Student: What is the target, and where does the binder sit on it?

Tutor: It is a thioesterase, an enzyme that cleaves thioester bonds. The site is a largely helical surface with neighboring loops and a bit of strand, mixing hydrophobic and positively charged side chains.

Student: Here is the target sequence: MIDEARLQSELKRLSGWARFRAFTVLSMPSAAFVGLRFVRADEEVCVTSIPGGWRSQNPFKTMYWAAQGMAAELATGVVPFAISRTTKRGIRMFVVGTEAAFVKRAKGKIVFTCEDIAAARAAIEETLTTGEKIDLDLRAVGRDSDGDIVSEWVFKWNFRARENQ

And here is the starting design, a 74-residue minibinder: QNIELSSEALFILFAIYSGLKDVEDGILDDEDRDEVLEEAAEDFSEEEVQSFFEQNPSLSPSVYQLLIDYYRQR

Co-folded model of the target and the binder:
């Protein structure tokens, strides 16, 4: 079962600017280098960002597609990750595939939004109840400061509740 | 004042420092700066920040001044 109070406390802690950087320095140093940030999440939406600039650029001085991918994946995965850390059983979770479309050259700060969080939470509740593997596609859209879509992403997630130990 | 800082506090203070240094270097913007300053003020006293810089004298004096100015304007 999802422990909502612990989940909200963990999400608040992870969304602290310095706390997230401290976490990524230790666990995802490439993400720390490019300035990956978890901005906020609620029951429906998760938001991440990358500031742009030379740390995340490709040779054409636009944001490297892989940096966009980091933020897009995080937007789909941070809530499941926080649930895994705040449940007694934990969740085995993997991305098993991804598709992306690049719509506009990404310049400056790019903000990624996943609006499928309710579906992700429902999938996790199902695997916690049944113990069965759940496959779910989660989407993220990156937008620049003009509000224009720069990339659209699908991450194919696999979720499975761990055995009680 | 000599305030003893935990390992966790030191690690978070280094993260705050690195964020404000990135703002100084043009890597992060003013919105990021304001968020880092707000988080610092929520988590640490002015005295704890002063002690951190006293323990780490090689860190940027302009980042230190930015933090101290923020505390004294609140």
């Amino acid at each position: 079962m999802i422990d909502e109070a612990r989940l909200q406390s963990e999400l608040k802690r992870l969304s602290g600017w310095a706390r997230f950087r401290a976490f990524t320095v230790l666990s995802m140093p490439s993400a720390a280098f490019v300035g990956l940030r978890f901005v906020r999440a609620d029951e429906e939406v998760c938001v991440t960002s990358i500031p742009g600039g030379w740390r995340s650029q490709n040779p054409f001085k636009t944001m490297y597609w892989a940096a966009q991918g980091m933020a897009a994946e995080l937007a789909t995965g941070v809530v499941p990750f926080a649930i895994s850390r705040t449940t007694k059983r934990g969740i085995r979770m993997f991305v098993v595939g991804t598709e992306a479309a690049f719509v506009k050259r990404a310049k400056g700060k790019i903000v990624f939004t996943c609006e499928d969080i309710a579906a992700a939470r429902a999938a996790i509740e199902e695997t916690l109840t049944t113990g069965e593997k759940i496959d779910l596609d989660l989407r993220a859209v990156g937008r620049d400061s003009d509000g224009d879509i720069v990339s659209e992403w699908v991450f194919k997630w696999n979720f499975r509740a761990r055995e009680n130990q | 004042q000599n305030i003893e800082l935990s390992s966790e506090a030191l690690f978070i203070l280094f993260a705050i420092y690195s964020g404000l240094k990135d703002v100084e270097d043009g890597i992060l913007d003013d919105e990021d700066r304001d968020e880092v300053l707000e988080e610092a003020a929520e988590d640490f006293s002015e005295e704890e920040v002063q002690s951190f810089f006293e323990q780490n004298p090689s860190l940027s004096p302009s980042v230190y001044q930015l933090l101290i100015d923020y505390y004294r304007q609140r």

How should I read the outcomes?

Tutor: The structures are computed, not measured, so every effect on binding is a prediction too. Each step is compared with the working design, the best one so far.

Student: What happens with G19F and D32E together?

Tutor: The design ranks far worse. The binder's Gly19, in helix 1, only grazes the target's Trp17 and Arg21, while its Asp32, in helix 2, forms a salt bridge with target Lys109. With both substitutions, the complex can no longer be modeled reliably. This step alone cannot tell us which is responsible.

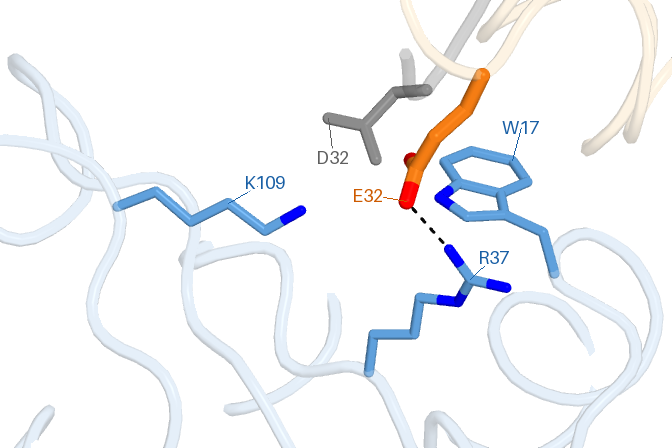
D32E near target Trp17, Arg37 and Lys109, with the old side chain gray, the new one orange and target residues blue. Here and below, any dashes link polar atoms that lie close in one sampled model; the text follows the consensus of the predictions, so the two can differ.

Student: What does D43N do?

Tutor: Its predicted effect is negative. Asp43, in binder helix 2, pairs with the target's Arg19. Asparagine is similar in size but neutral, and it makes no lasting contact. The binder's Glu39 also loses its salt bridge to that arginine. The negative charge seems to be what matters here.

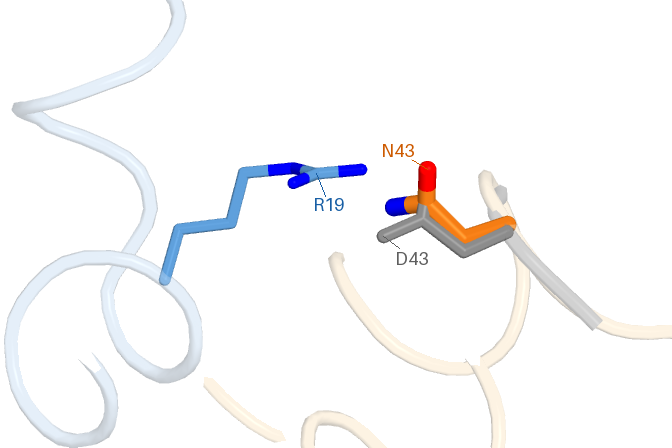
D43N beside target Arg19.

Student: And L28V?

Tutor: It is predicted to impair binding severely. Leu28, in the binder's loop between helices 1 and 2, rests against the target's Trp17 and Pro51. With valine, no dependable binding pose emerges. Valine is shorter and branches nearer the backbone, so it may fail to reach across that hydrophobic patch.

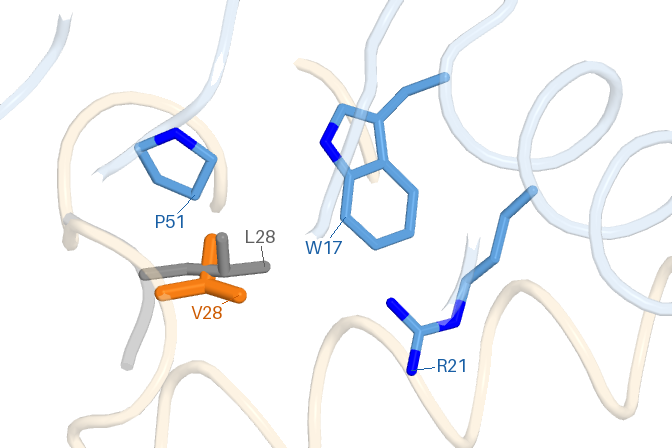
L28V with target Trp17, Arg21 and Pro51.

Student: What about the next residue along, with D29F?

Tutor: That ranks much worse. The loop's Asp29 forms a salt bridge with target Lys109, whereas phenylalanine merely brushes target Pro51. The binder also loses the Asp32 bridge to Lys109 and the backbone hydrogen bond from Ser18 to target Arg21. The ring apparently finds little packing to repay the lost charge pairing.

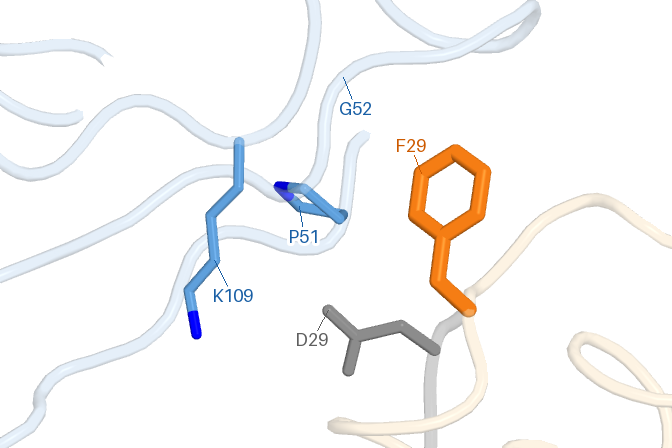
D29F with target Pro51, Gly52 and Lys109.

Student: How does G19F fare by itself?

Tutor: The predicted effect is strongly negative. Where glycine lay close to the target's Trp17 and Arg21, phenylalanine leaves the binder without a reliable placement. There is probably no room for a ring. This substitution is enough to account for the first step's outcome, so D32E remains unjudged.

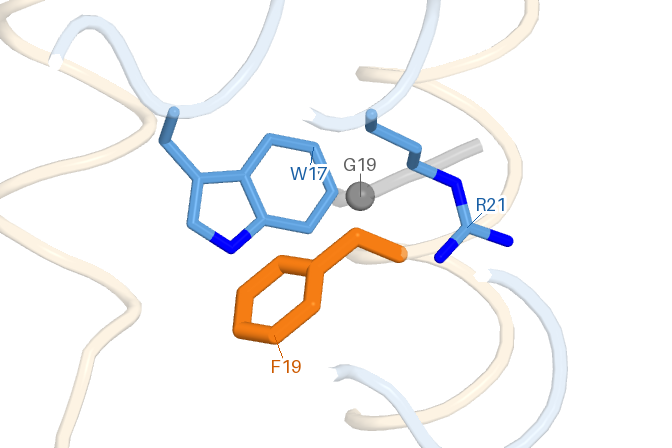
G19F beside target Trp17 and Arg21.

Student: What comes of E39G?

Tutor: It ranks worse. The binder's Glu39 lies against the target's Gly16, Trp17 and Ala18, hydrogen bonds to the backbone of Trp17, Ala18 and Arg19, and pairs with the Arg19 side chain. This looks like a carboxylate capping the exposed NH groups at the start of a helix. Glycine keeps none of that, and a new bridge from binder Glu8 to Arg19 does not appear to compensate.

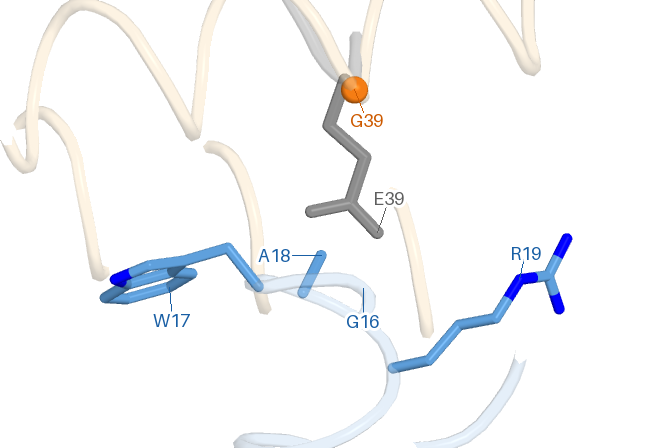
E39G with target Gly16, Trp17, Ala18 and Arg19.

Student: Suppose I12L is combined with S18D?

Tutor: The pair is predicted to impair binding. Both lie in binder helix 1. Ile12 packs against target Arg19, and leucine keeps that contact while adding target Ala18. Ser18 hydrogen bonds with target Arg21, but aspartate hardly touches it, despite their opposite charges. Losing that bonding is a plausible cause, though the substitutions cannot be separated.

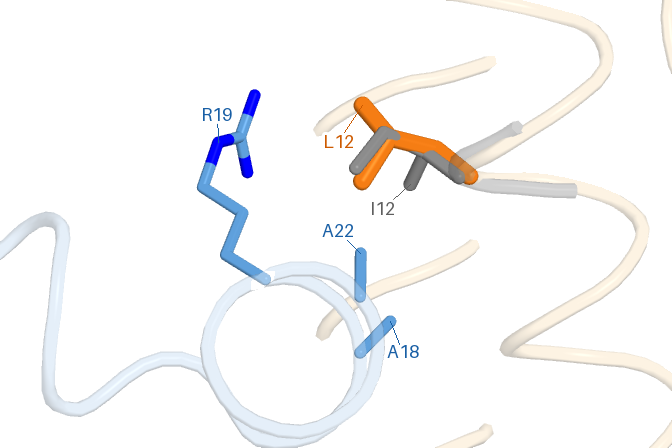
I12L with target Ala18, Arg19 and Ala22.

Student: How does L28I compare?

Tutor: It ranks worse than the working design. Isoleucine touches the same target residues as leucine, Trp17 and Pro51, and binder Asp32 even gains a bridge to target Arg37, so the contacts do not explain the drop. Since valine and isoleucine both branch next to the backbone, leucine's shape may suit this loop better.

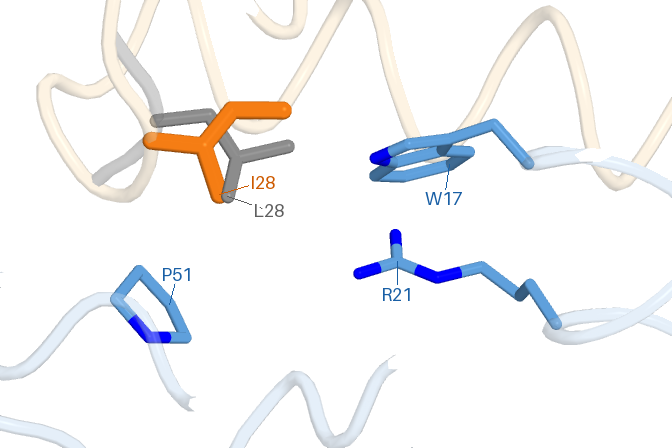
L28I with target Trp17, Arg21 and Pro51.

Student: What is the effect of A15L?

Tutor: The predicted effect is negative. Ala15, in binder helix 1, sits against the target's Ala18 and Arg21, and leucine touches Arg21 and Ala22 instead. Nearby, binder Ile12 comes off target Arg19, binder Ile16 comes off Ala18, and binder Ser18 loses its backbone hydrogen bond to Arg21. Leucine's forked end may nudge the helix out of position.

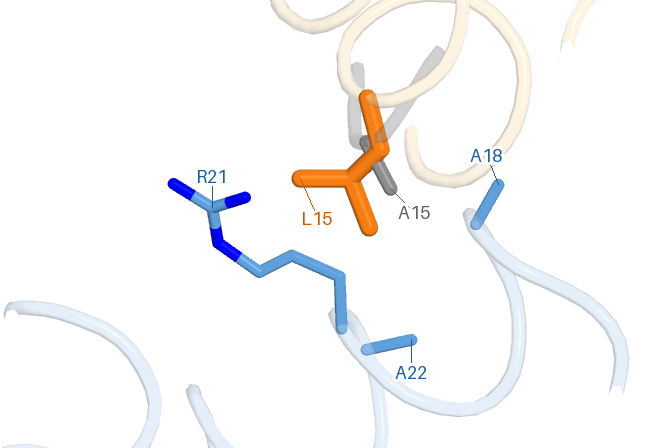
A15L with target Ala18, Arg21 and Ala22.

Student: And I12A?

Tutor: It ranks far worse. The binder's Ile12 packs against target Arg19, whose long stem offers a nonpolar surface, and with alanine the complex has no trustworthy pose. A methyl group is probably too small to support this part of the interface, although an effect on the binder's own fold is also possible.

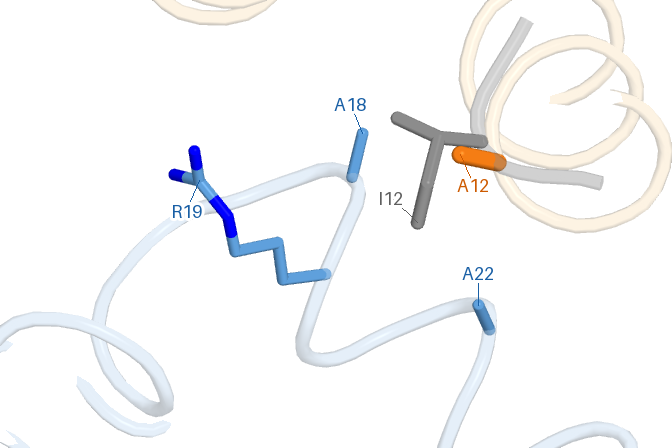
I12A with target Ala18, Arg19 and Ala22.

Student: What about E31D together with E39Q?

Tutor: They are predicted to impair binding greatly. In binder helix 2, Glu31 pairs with target Lys109, and Glu39 holds the target backbone around Trp17. One substitution shortens an acid and the other neutralizes one, and the resulting pose is too uncertain to read. Either or both could be responsible.

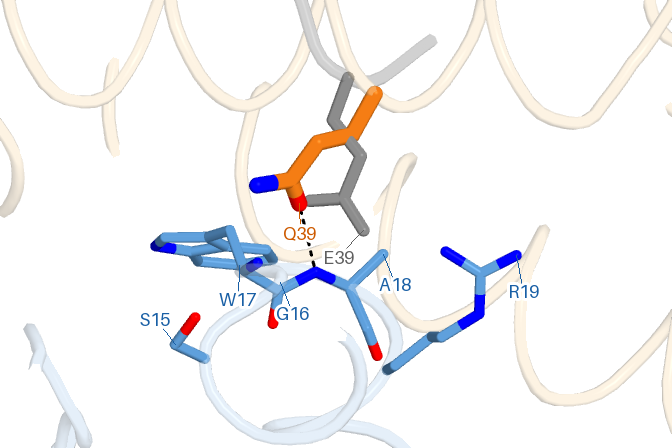
E39Q with target Ser15, Gly16, Trp17, Ala18 and Arg19.

Student: How does E39D do?

Tutor: The design ranks worse. Aspartate still hydrogen bonds to the backbone of target Trp17 and Ala18, but it gives up glutamate's packing and its bonds to target Arg19. Binder Ser18 also loses its backbone hydrogen bond to target Arg21. The position seems to need glutamate's reach, since charge alone does not suffice.

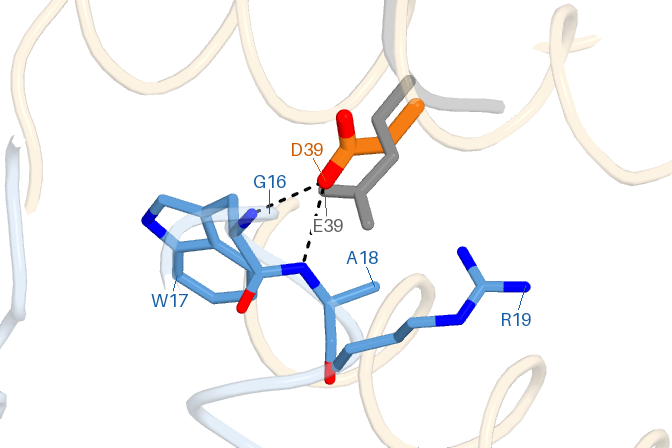
E39D with target Gly16, Trp17, Ala18 and Arg19.

Student: What happens with I27W?

Tutor: It is predicted to improve binding, and it enters the working design. Ile27, in the binder's loop, packs only against target Arg55. Tryptophan keeps that contact, spreads over the target's Val34, Gly35 and Pro51, and hydrogen bonds to the backbone of Gly52. Its broad ring and NH group seem well suited to surface that isoleucine leaves unused. Meanwhile, binder Asp32 trades target Lys109 for a hydrogen bond to Trp17 and a salt bridge with Arg37.

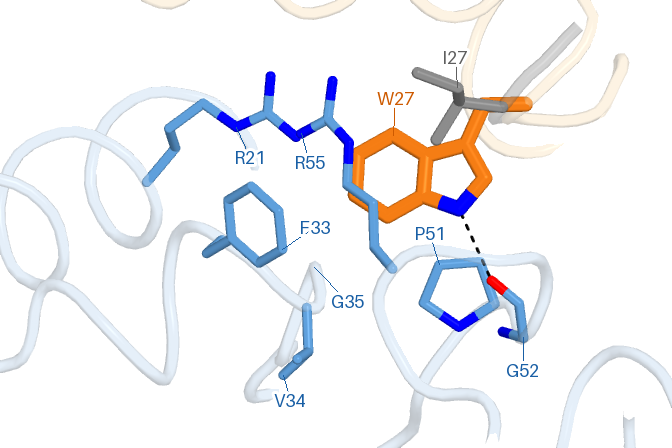
I27W with target Val34, Gly35, Pro51, Gly52 and Arg55.

Student: And adding E35A with Q50L?

Tutor: The predicted effect is positive, so both are carried forward. In binder helix 2, Glu35 pairs with target Arg37, whereas alanine packs against target Trp17. Position 50, in binder helix 3, has no stable target contact as glutamine or leucine. Binder Asp22 also loses its bridge to target Arg55. With binder Asp32 already serving Arg37, Glu35 may be dispensable, but leucine could be helping the fold, so neither substitution can take the credit.

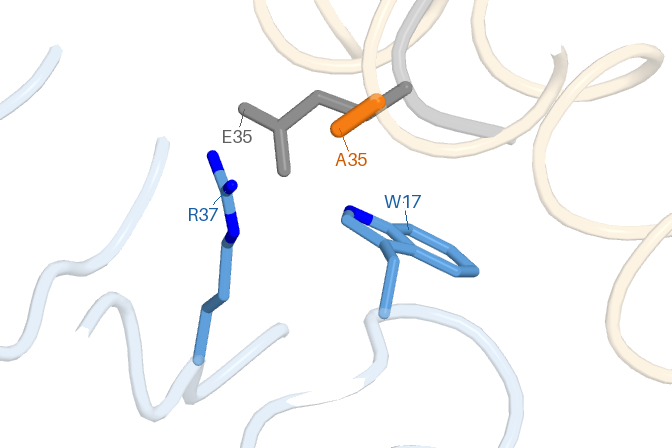
E35A with target Trp17 and Arg37.

Student: What does A15M do?

Tutor: It ranks better and joins the working design. Methionine keeps alanine's contacts with the target's Ala18 and Arg21 and extends to Ala22. Being unbranched and flexible, it may settle into a space that leucine fits poorly. That comparison is tentative, because leucine was tried in an earlier working design.

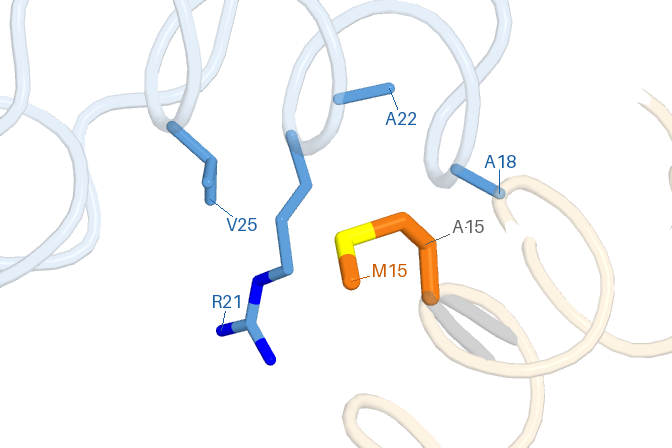
A15M with target Ala18, Arg21, Ala22 and Val25.

Student: And D43P?

Tutor: This is predicted to impair binding. The binder's Asp43 bridges to target Arg19, which proline scarcely touches. As with asparagine, the charge is gone, and proline may also distort helix 2.

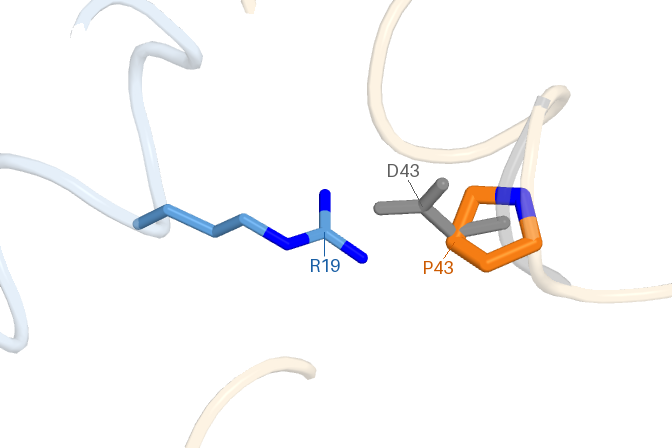
D43P beside target Arg19.

Student: Which design is best overall?

Tutor: The one carrying A15M, I27W, E35A and Q50L. It ranks far better than the start, and its interface is predicted with confidence. Its sequence is: QNIELSSEALFILFMIYSGLKDVEDGWLDDEDRDAVLEEAAEDFSEEEVLSFFEQNPSLSPSVYQLLIDYYRQR

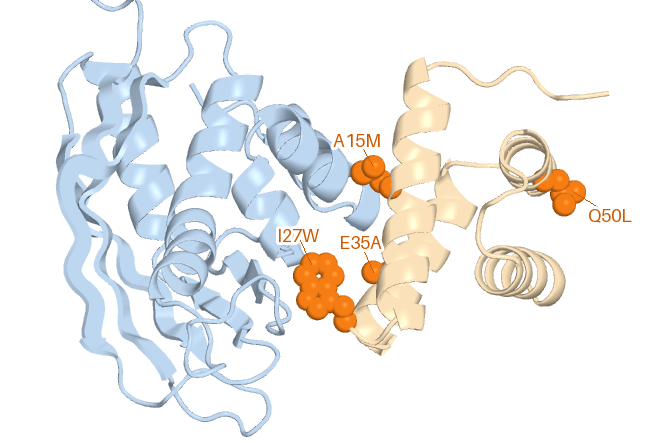
The whole final complex, with the target pale blue, the binder pale orange and side chains that differ from the start as orange spheres.

Student: So what does this target want from a binder?

Tutor: The predictions favor well-fitted hydrophobic side chains bordered by acids. In the binder's loop, that means Trp27 over the target's Val34, Gly35 and Pro51, and Leu28 against target Trp17 and Pro51. In helix 1, they favor a sizable nonpolar residue like Ile12 against target Arg19, and flexible Met15 along target Ala18, Arg21 and Ala22. Binder Phe11, Ile16 and Val36 add packing, but were not varied.

Among the binder's acids, they favor Glu39 for reaching the target backbone from Trp17 to Arg19, Asp43 for target Arg19, and Asp29 for target Lys109. Binder Asp32 meets target Trp17 and Arg37, and binder Ser18 and Asp22 meet target Arg21, though their individual worth is unsettled.

On the binder, the predictions argue against a bulky ring at 19, valine or isoleucine at 28, leucine at 15, alanine at 12, a shorter side chain at 39, and losing the charge at 29 or 43.